# Mutations in an antibody Fv against a Streptomyces anti-sigma factor antagonist

Target, the Streptomyces anti-sigma factor antagonist (possibly one domain of it): MSPSYAHAHTYRTRTCTVVEFHGEVDLDGIVEIGRQLDLATAPAAPAVVIDLSPATFVDCSGLSLLCRARRRVGERGGRLRLVCADRRVLRTLRASGLIDAFAPVPTVGEALGGLGPES

Starting Fv, with heavy (HC) and light (LC) chains each numbered sequentially: VH: EVQLVESGGGLVKPGGSLRLSCAASGFTYDYYQDHWVRQAPGKGLEWVSSILWDGLFIYYADSVKGRFTISRDNSGNSLFLQMNSLRVEDTAVYYCARGAYRYVSPGTYRFSFNWGQGTLVTVSS VL: QSVLTQTPSASGTPGQRVTISCSGSRSNIGGLRLYWFQQFPGAAPQLLIYRASKRASGVPARFSGSKSDTSASLAISGLRSEDEAHYYCAAWDSSLNRLVFGGGTKVTVL

A model of the two together, with the target as the first chain:
């Protein structure tokens, strides 16, 4: 896997599933990320954190995956939190009208309730 | 094979309207972005508009914003361009195009960027 | 005014190597979505190269692409008469949120 290839890394905490986006997320890389997001959002009442921190770029195709995940979680009565601190990605979210819908927080710790991953 | 076929072009007076259609056939797509691209006679390619596979992200060239509307059906088999308030400078061959990843086998995806053959729009008084 | 700047023409004799250049910015050529299209007279464009250097299915190995942060090149080795066409670079511009095209390069086989 090349360093710039977009991919997902999924891990679980006690309370939720975390899906990290890695690399430059555009149309070329979103198939695998979409598959992992669909798996993470498939259970009843899913608790999911999407962490964009490792991603260096996210375009409209990446944002569509976020929207798909949010819809799937909502349909199943779950919870979704978004981690993003990168100013370029935040600007893209704002320009697309998505900033309020996702209400991103800057760290995984804040997404999980403030002190860090539950152990 | 992916095939794209445009229709709906023709002769129209300035200020008029046309609706272009693009029929897509062939392989089932997971992820794609559709485009309208035009080419005035003897000129280069000019991007007009794009829409993502889920219809959530739509972009227009400044020269057409407010006059043209891109859309698609839920199946992704039809792409449309509604063109209003047409001007002489909109005269061109209009192509639809699709950049897409196609599933081949587990772990294997193939990228394609396919074009239709184009439909001529002439805006003249 | 094309956002991407291409040389307007290039020529060679059969068997030669021809190189086409395309200049832009980090927001377009510096990204990942960089394409080369071939267009024969009276026909629709066809994809040759995607992601700057990957050949589309069925494209001969004599076509190759490369890039830096702000420029891209298409090379045609072993030039053949059937390579006479217009060639366009294109890229997704992440600042403008649009697909941008170069002005095209006419390749002539002498």
């Amino acid at each position: 896997m090349s360093p710039s290839y977009a991919h997902a890394h999924t891990y679980r905490t006690r309370t939720c599933t975390v899906v990290e986006f890695h690399g430059e997320v555009d149309l070329d890389g979103i198939v695998e990320i979409g598959r992992q997001l669909d798996l993470a959002t498939a259970p009843a009442a899913p608790a999911v954190v999407i962490d964009l921190s490792p991603a260096t770029f996210v375009d409209c195709s990446g944002l569509s995956l976020l929207c798909r995940a949010r819809r799937r979680v909502g349909e199943r009565g779950g919870r979704l939190r978004l981690v993003c601190a990168d100013r370029r990605v935040l600007r893209t979210l704002r320009a697309s009208g998505l900033i309020d819908a996702f209400a991103p927080v800057p760290t995984v710790g804040e997404a999980l309730g403030g002190l860090g991953p539950e152990s | 094979e992916v095939q794209l076929v445009e229709s709906g072009g023709g002769l129209v007076k300035p200020g008029g309207s046309l609706r272009l259609s693009c029929a897509a056939s062939g392989f089932t797509y997971d992820y794609y972005q559709d485009h309208w691209v035009r080419q005035a006679p003897g000129k280069g390619l000019e991007w007009v508009s794009s829409i993502l596979w889920d219809g959530l992200f739509i972009y227009y060239a400044d020269s057409v914003k407010g006059r043209f509307t891109i859309s698609r059906d839920n199946s992704g088999n039809s792409l449309f361009l509604q063109m209003n308030s047409l001007r002489v400078e909109d005269t061109a061959v209009y192509y639809c195009a699709r950049g897409a990843y196609r599933y081949v086998s587990p772990g294997t995806y193939r990228f394609s960027f396919n074009w239709g053959q184009g439909t001529l729009v002439t805006v003249s008084s | 005014q094309s956002v991407l700047t291409q040389t307007p023409s290039a020529s060679g004799t059969p068997g030669q190597r021809v190189t086409i250049s395309c200049s832009g910015s980090r927001s377009n050529i510096g990204g990942l979505r960089l394409y080369w299209f071939q267009q024969f007279p009276g026909a629709a464009p066809q994809l040759l190269i995607y992601r700057a250097s990957k050949r589309a299915s069925g494209v001969p190995a004599r076509f190759s692409g490369s890039k830096s942060d702000t420029s891209a090149s298409l090379a045609i080795s072993g030039l053949r008469s059937e390579d006479e066409a217009h060639y366009y670079c294109a890229a997704w511009d992440s600042s403008l949120n649009r697909l941008v095209f170069g002005g095209g390069t006419k390749v002539t086989v002498l």

All structures and binding effects described here were computed rather than measured.

## Round 1: HC D54Y and HC F111E

In predicted binding, the HC D54Y/F111E variant fell far short of the parent sequence. HC D54 had hydrogen-bonded to target S64, whereas HC F111 had no consistent target contact. The variant could not be placed reliably on the target. Tyrosine may have been too bulky beside S64, or glutamate may have disturbed the CDR-H3 loop.

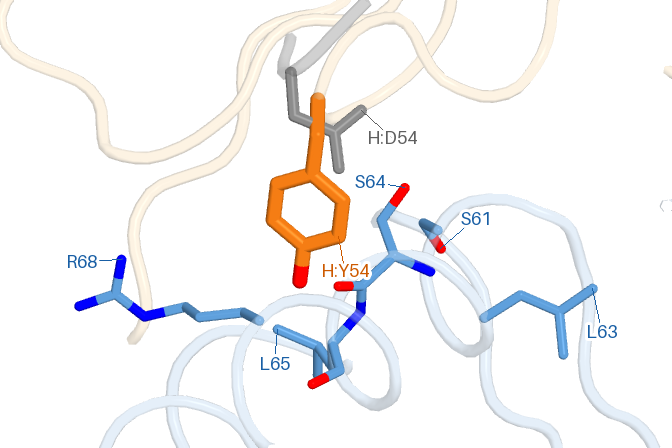
HC D54Y overlaid on the parent pose near target S61, S64 and R68, with the old side chain gray, the new one orange and target residues blue. The close-ups each come from a single predicted structure, whose polar contacts are dashed; the text follows the consensus of the predictions, so the two can differ.

## Round 2: HC Y103R

The binding outlook for HC Y103R was likely negative, and the parent sequence was kept. This CDR-H3 tyrosine had made no persistent contact with the target, and the variant's binding mode was uncertain, so the contacts did not explain the loss.

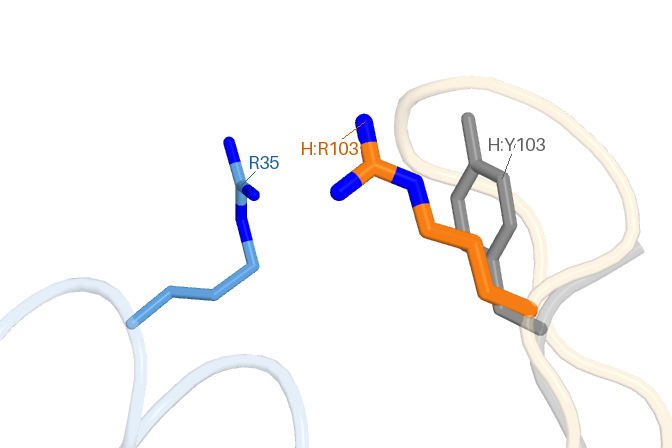
HC Y103R shown with target R35.

## Round 3: HC D54Q and LC R51H

Adopting HC D54Q and LC R51H would, by prediction, have greatly weakened binding. In the parent sequence, HC D54 hydrogen-bonded to target S64 and LC R51, in CDR-L2, lay against target D28. No dependable complex emerged for the variant. Glutamine is longer than aspartate, and histidine is shorter than arginine and mostly uncharged, so either could have spoiled a polar fit.

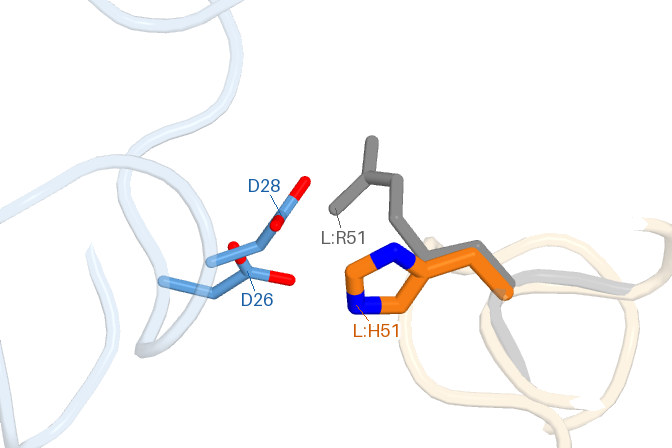
LC R51H overlaid on the parent pose near target D26 and D28.

## Round 4: HC L52Y and LC L32G

For HC L52Y with LC L32G, binding was expected to fall. HC L52, in CDR-H2, had rested on target C60 and S61, and LC L32, in CDR-L1, on target E24 and D26. The new contacts could not be established. Crowding by tyrosine and loss of packing with glycine were both plausible causes.

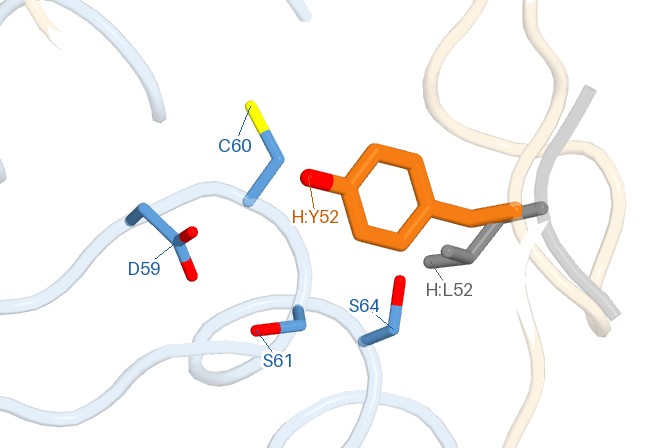
HC L52Y beside target D59, C60, S61 and S64.

## Round 5: HC F57Y and LC R51H

The variant carrying HC F57Y and LC R51H underperformed the parent sequence in modelled binding. HC F57 had covered target C60, L63 and S64, and LC R51 had met target D28. The variant's placement was unreliable. Burying a hydroxyl on a largely nonpolar patch or removing positive charge near D28 might have been responsible.

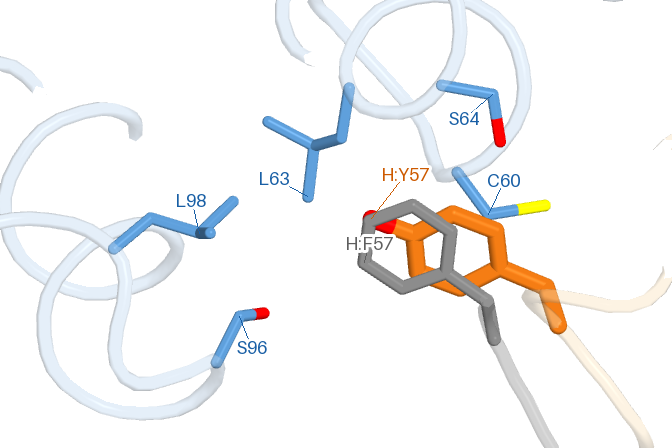
HC F57Y near target C60, L63, S64, S96 and L98.

## Round 6: HC Q33M and HC L56S

HC Q33M with HC L56S had an unfavorable binding forecast. HC Q33, in CDR-H1, had only grazed target L27 and C60, while HC L56, in CDR-H2, had packed against target C67. Serine would offer that cysteine less hydrophobic surface, but the variant gave no trustworthy complex, and neither mutation was tested alone.

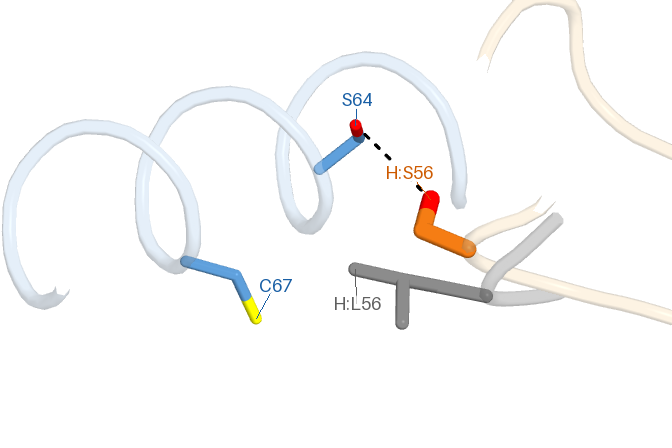
HC L56S beside target S64 and C67.

## Round 7: HC Y32D

Introducing HC Y32D resulted in a predicted loss of binding. The CDR-H1 tyrosine had just brushed target L27, and the aspartate's contacts remained undetermined. A charge may have been poorly tolerated near that leucine, or the ring may have supported the antibody's own loops.

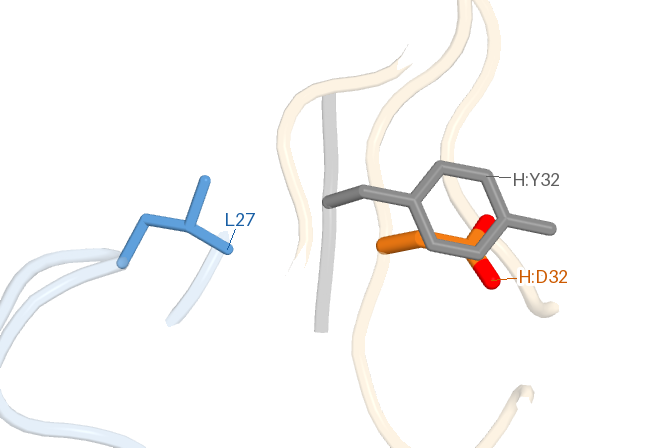
HC Y32D shown with target L27.

## Round 8: LC R51E

With LC R51E, the model expected binding to drop. The arginine had lain against target D28, with target D26 nearby. Although the variant had no well-defined orientation, repulsion between glutamate and these aspartates was a reasonable inference. This single mutation suggested that position 51 mattered in its own right.

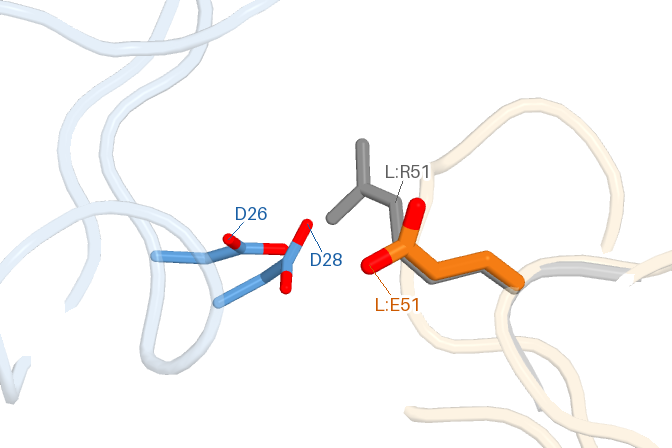
LC R51E overlaid on the parent pose beside target D26 and D28.

## Round 9: HC Y109F

Computed binding of the HC Y109F variant trailed that of the parent sequence, which was still the starting Fv. HC Y109, in CDR-H3, had packed against target V31, and the variant could not be positioned with confidence. Because phenylalanine keeps the ring and lacks only the hydroxyl, that packing contact did not account for the result.

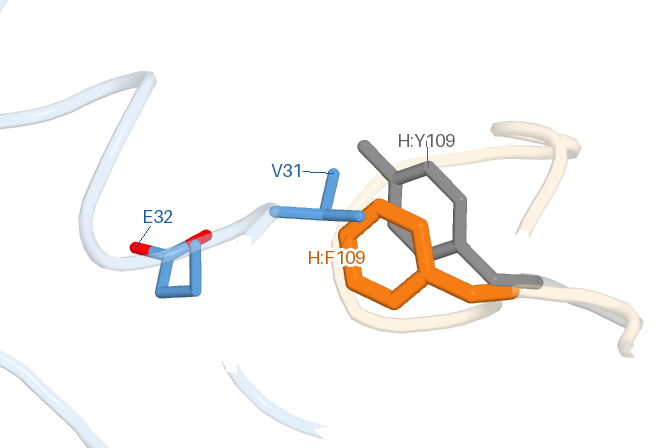
HC Y109F near target V31 and E32.

## Round 10: HC G99L and HC R102Y

The binding outlook for HC G99L with HC R102Y was likely positive, and both CDR-H3 mutations entered the parent sequence. HC G99 had scarcely reached target L27, whereas leucine packed against it. Neither arginine nor tyrosine at HC 102 engaged the target consistently. Added hydrophobic contact offered a plausible explanation, but the contributions of the two mutations were not separated.

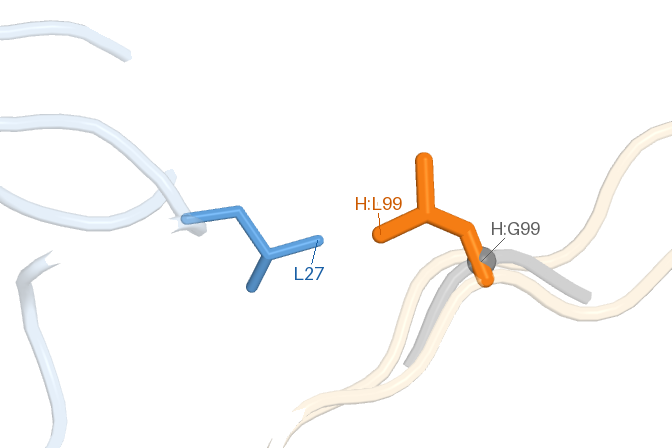
HC G99L beside target L27.

## Round 11: HC Y59R and LC R51L

Taking on HC Y59R and LC R51L would have brought a large predicted loss of binding relative to the new parent sequence. There, HC Y59 rested on target C60. LC R51 packed against target Y5 and D28, forming a salt bridge with D28 and a hydrogen bond to its backbone. The variant's geometry was unresolved. Leucine cannot make those polar interactions, although a charged side chain next to C60 may also have contributed.

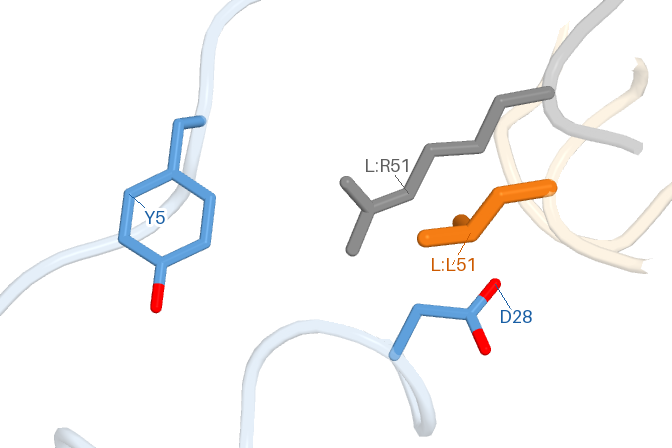
LC R51L near target Y5 and D28.

## Round 12: LC G31R

For LC G31R, binding was expected to rise sharply, and the mutation was carried forward. The CDR-L1 glycine had made no lasting target contact. Arginine formed a salt bridge with target E24 and packed against target F57. Its long, positively charged side chain appeared to suit a site where an acidic group lay close to an aromatic ring.

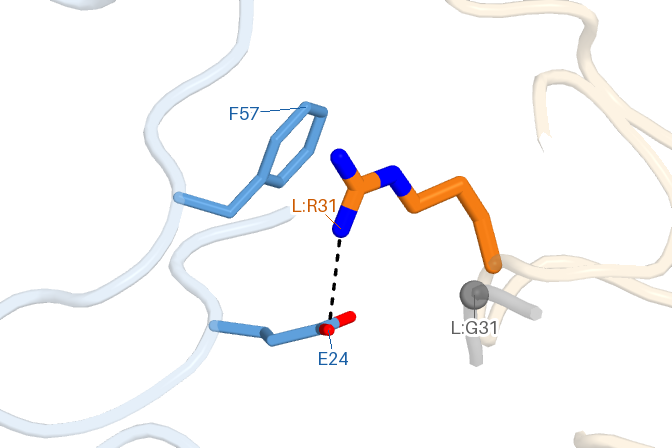
LC G31R with target E24 and F57.

## Round 13: HC L52R

The HC L52R variant fell far below the updated parent sequence in predicted binding. Leucine had sat against target C60 and S61, and no credible arrangement was found with arginine. Together with the tyrosine variant of round 4, this suggested a confined site unsuited to larger, more polar side chains.

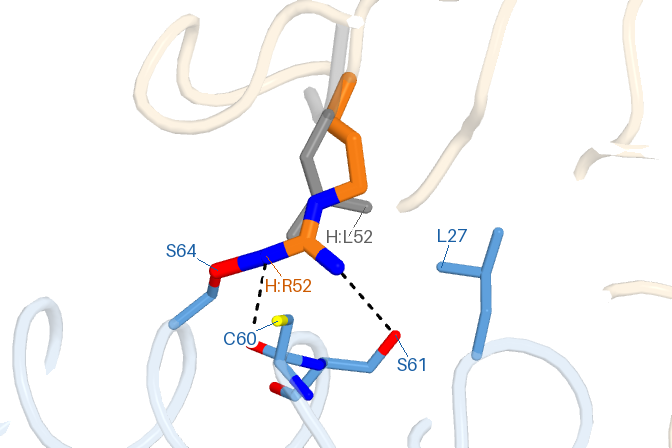
HC L52R near target L27, C60, S61 and S64.

## Round 14: LC K54E

The binding forecast for LC K54E was roughly neutral, and the mutation was not retained. The CDR-L2 lysine had leaned on target Y5, whereas glutamate made no stable contact. The Y5 contact therefore seemed to contribute little at this position.

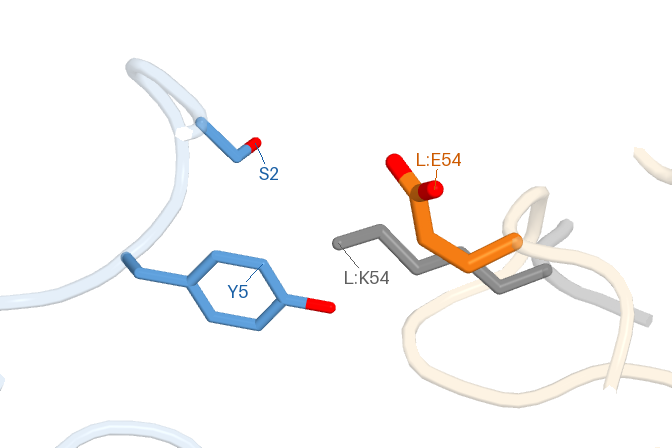
LC K54E shown with target S2 and Y5.

## Round 15: HC D54T

Adopting HC D54T would have reduced modelled binding. Threonine kept the hydrogen bond to target S64 and also packed against that residue. Elsewhere, LC R51 gained a hydrogen bond to the backbone of target D28, while HC L52 lost its packing against target S61. Preserving the S64 bond was thus insufficient. The branched side chain or the missing charge may have altered how CDR-H2 sat on the helix.

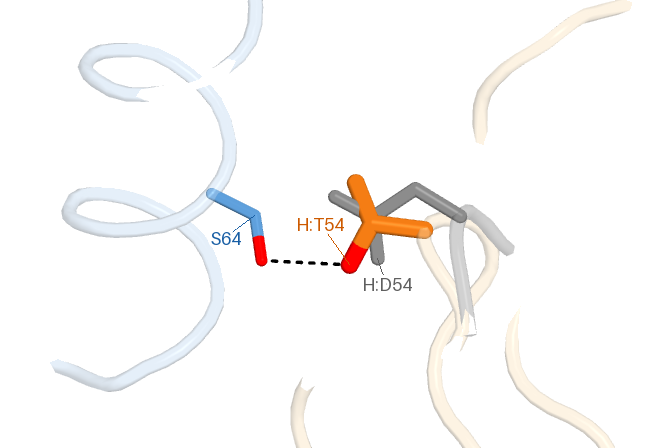
HC D54T beside target S64.

## Round 16: HC Y109R

For HC Y109R, binding was expected to hold at about the same level, and the parent sequence was kept. By this stage, HC Y109 both packed against target V31 and hydrogen-bonded to target E32. Arginine only skimmed target D28, G29, V31 and E32. Attraction to this acidic surface may have offset the lost contacts. A preference for a polar tip would also fit HC Y109F, although that was tested in an earlier background.

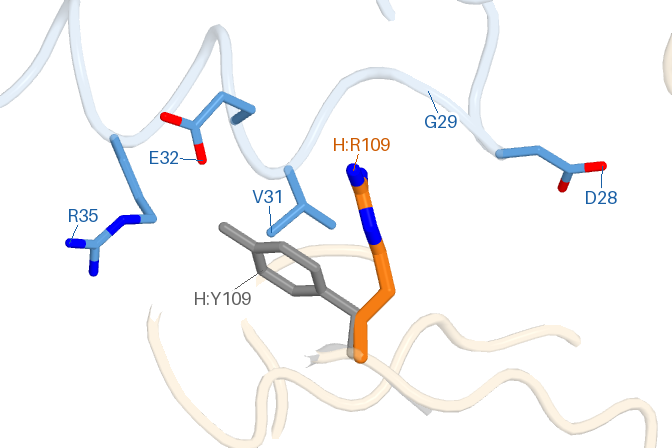
HC Y109R near target D28, G29, V31 and E32.

## Final design and target preferences

The best design combined HC G99L, HC R102Y and LC G31R. Its predicted binding was far better than that of the starting Fv, and its interface was modelled with moderate confidence.

Final sequence: VH: EVQLVESGGGLVKPGGSLRLSCAASGFTYDYYQDHWVRQAPGKGLEWVSSILWDGLFIYYADSVKGRFTISRDNSGNSLFLQMNSLRVEDTAVYYCARLAYYYVSPGTYRFSFNWGQGTLVTVSS VL: QSVLTQTPSASGTPGQRVTISCSGSRSNIGRLRLYWFQQFPGAAPQLLIYRASKRASGVPARFSGSKSDTSASLAISGLRSEDEAHYYCAAWDSSLNRLVFGGGTKVTVL

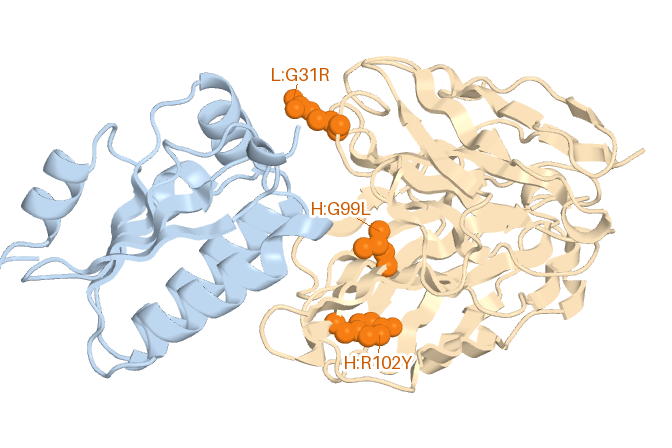
The whole final complex, with the target pale blue, the binder pale orange and side chains that differ from the start as orange spheres.

The predictions favored aromatic and aliphatic side chains over the target's helices. HC Y31 and W53 together covered target L27, I30, V31 and L65, with HC L99 adding contact at L27 and HC Y101 at V31. HC L52, L56, F57 and Y59 lined the stretch from target C60 to C67. Several of these roles rested on modelled contacts alone. Among the residues tried, leucine was preferred at HC 52 and aspartate, bonded to target S64, at HC 54.

Opposite the target's acidic residues, the predictions favored arginine, at LC 31 for E24 and at LC 51 for D26 and D28. HC 109 accepted tyrosine or arginine, and LC 54 tolerated charge reversal. The predictions argued against bulkier residues at HC 52 or 54, loss of positive charge at LC 51, and the HC mutations Y32D, D54T, Y103R and Y109F.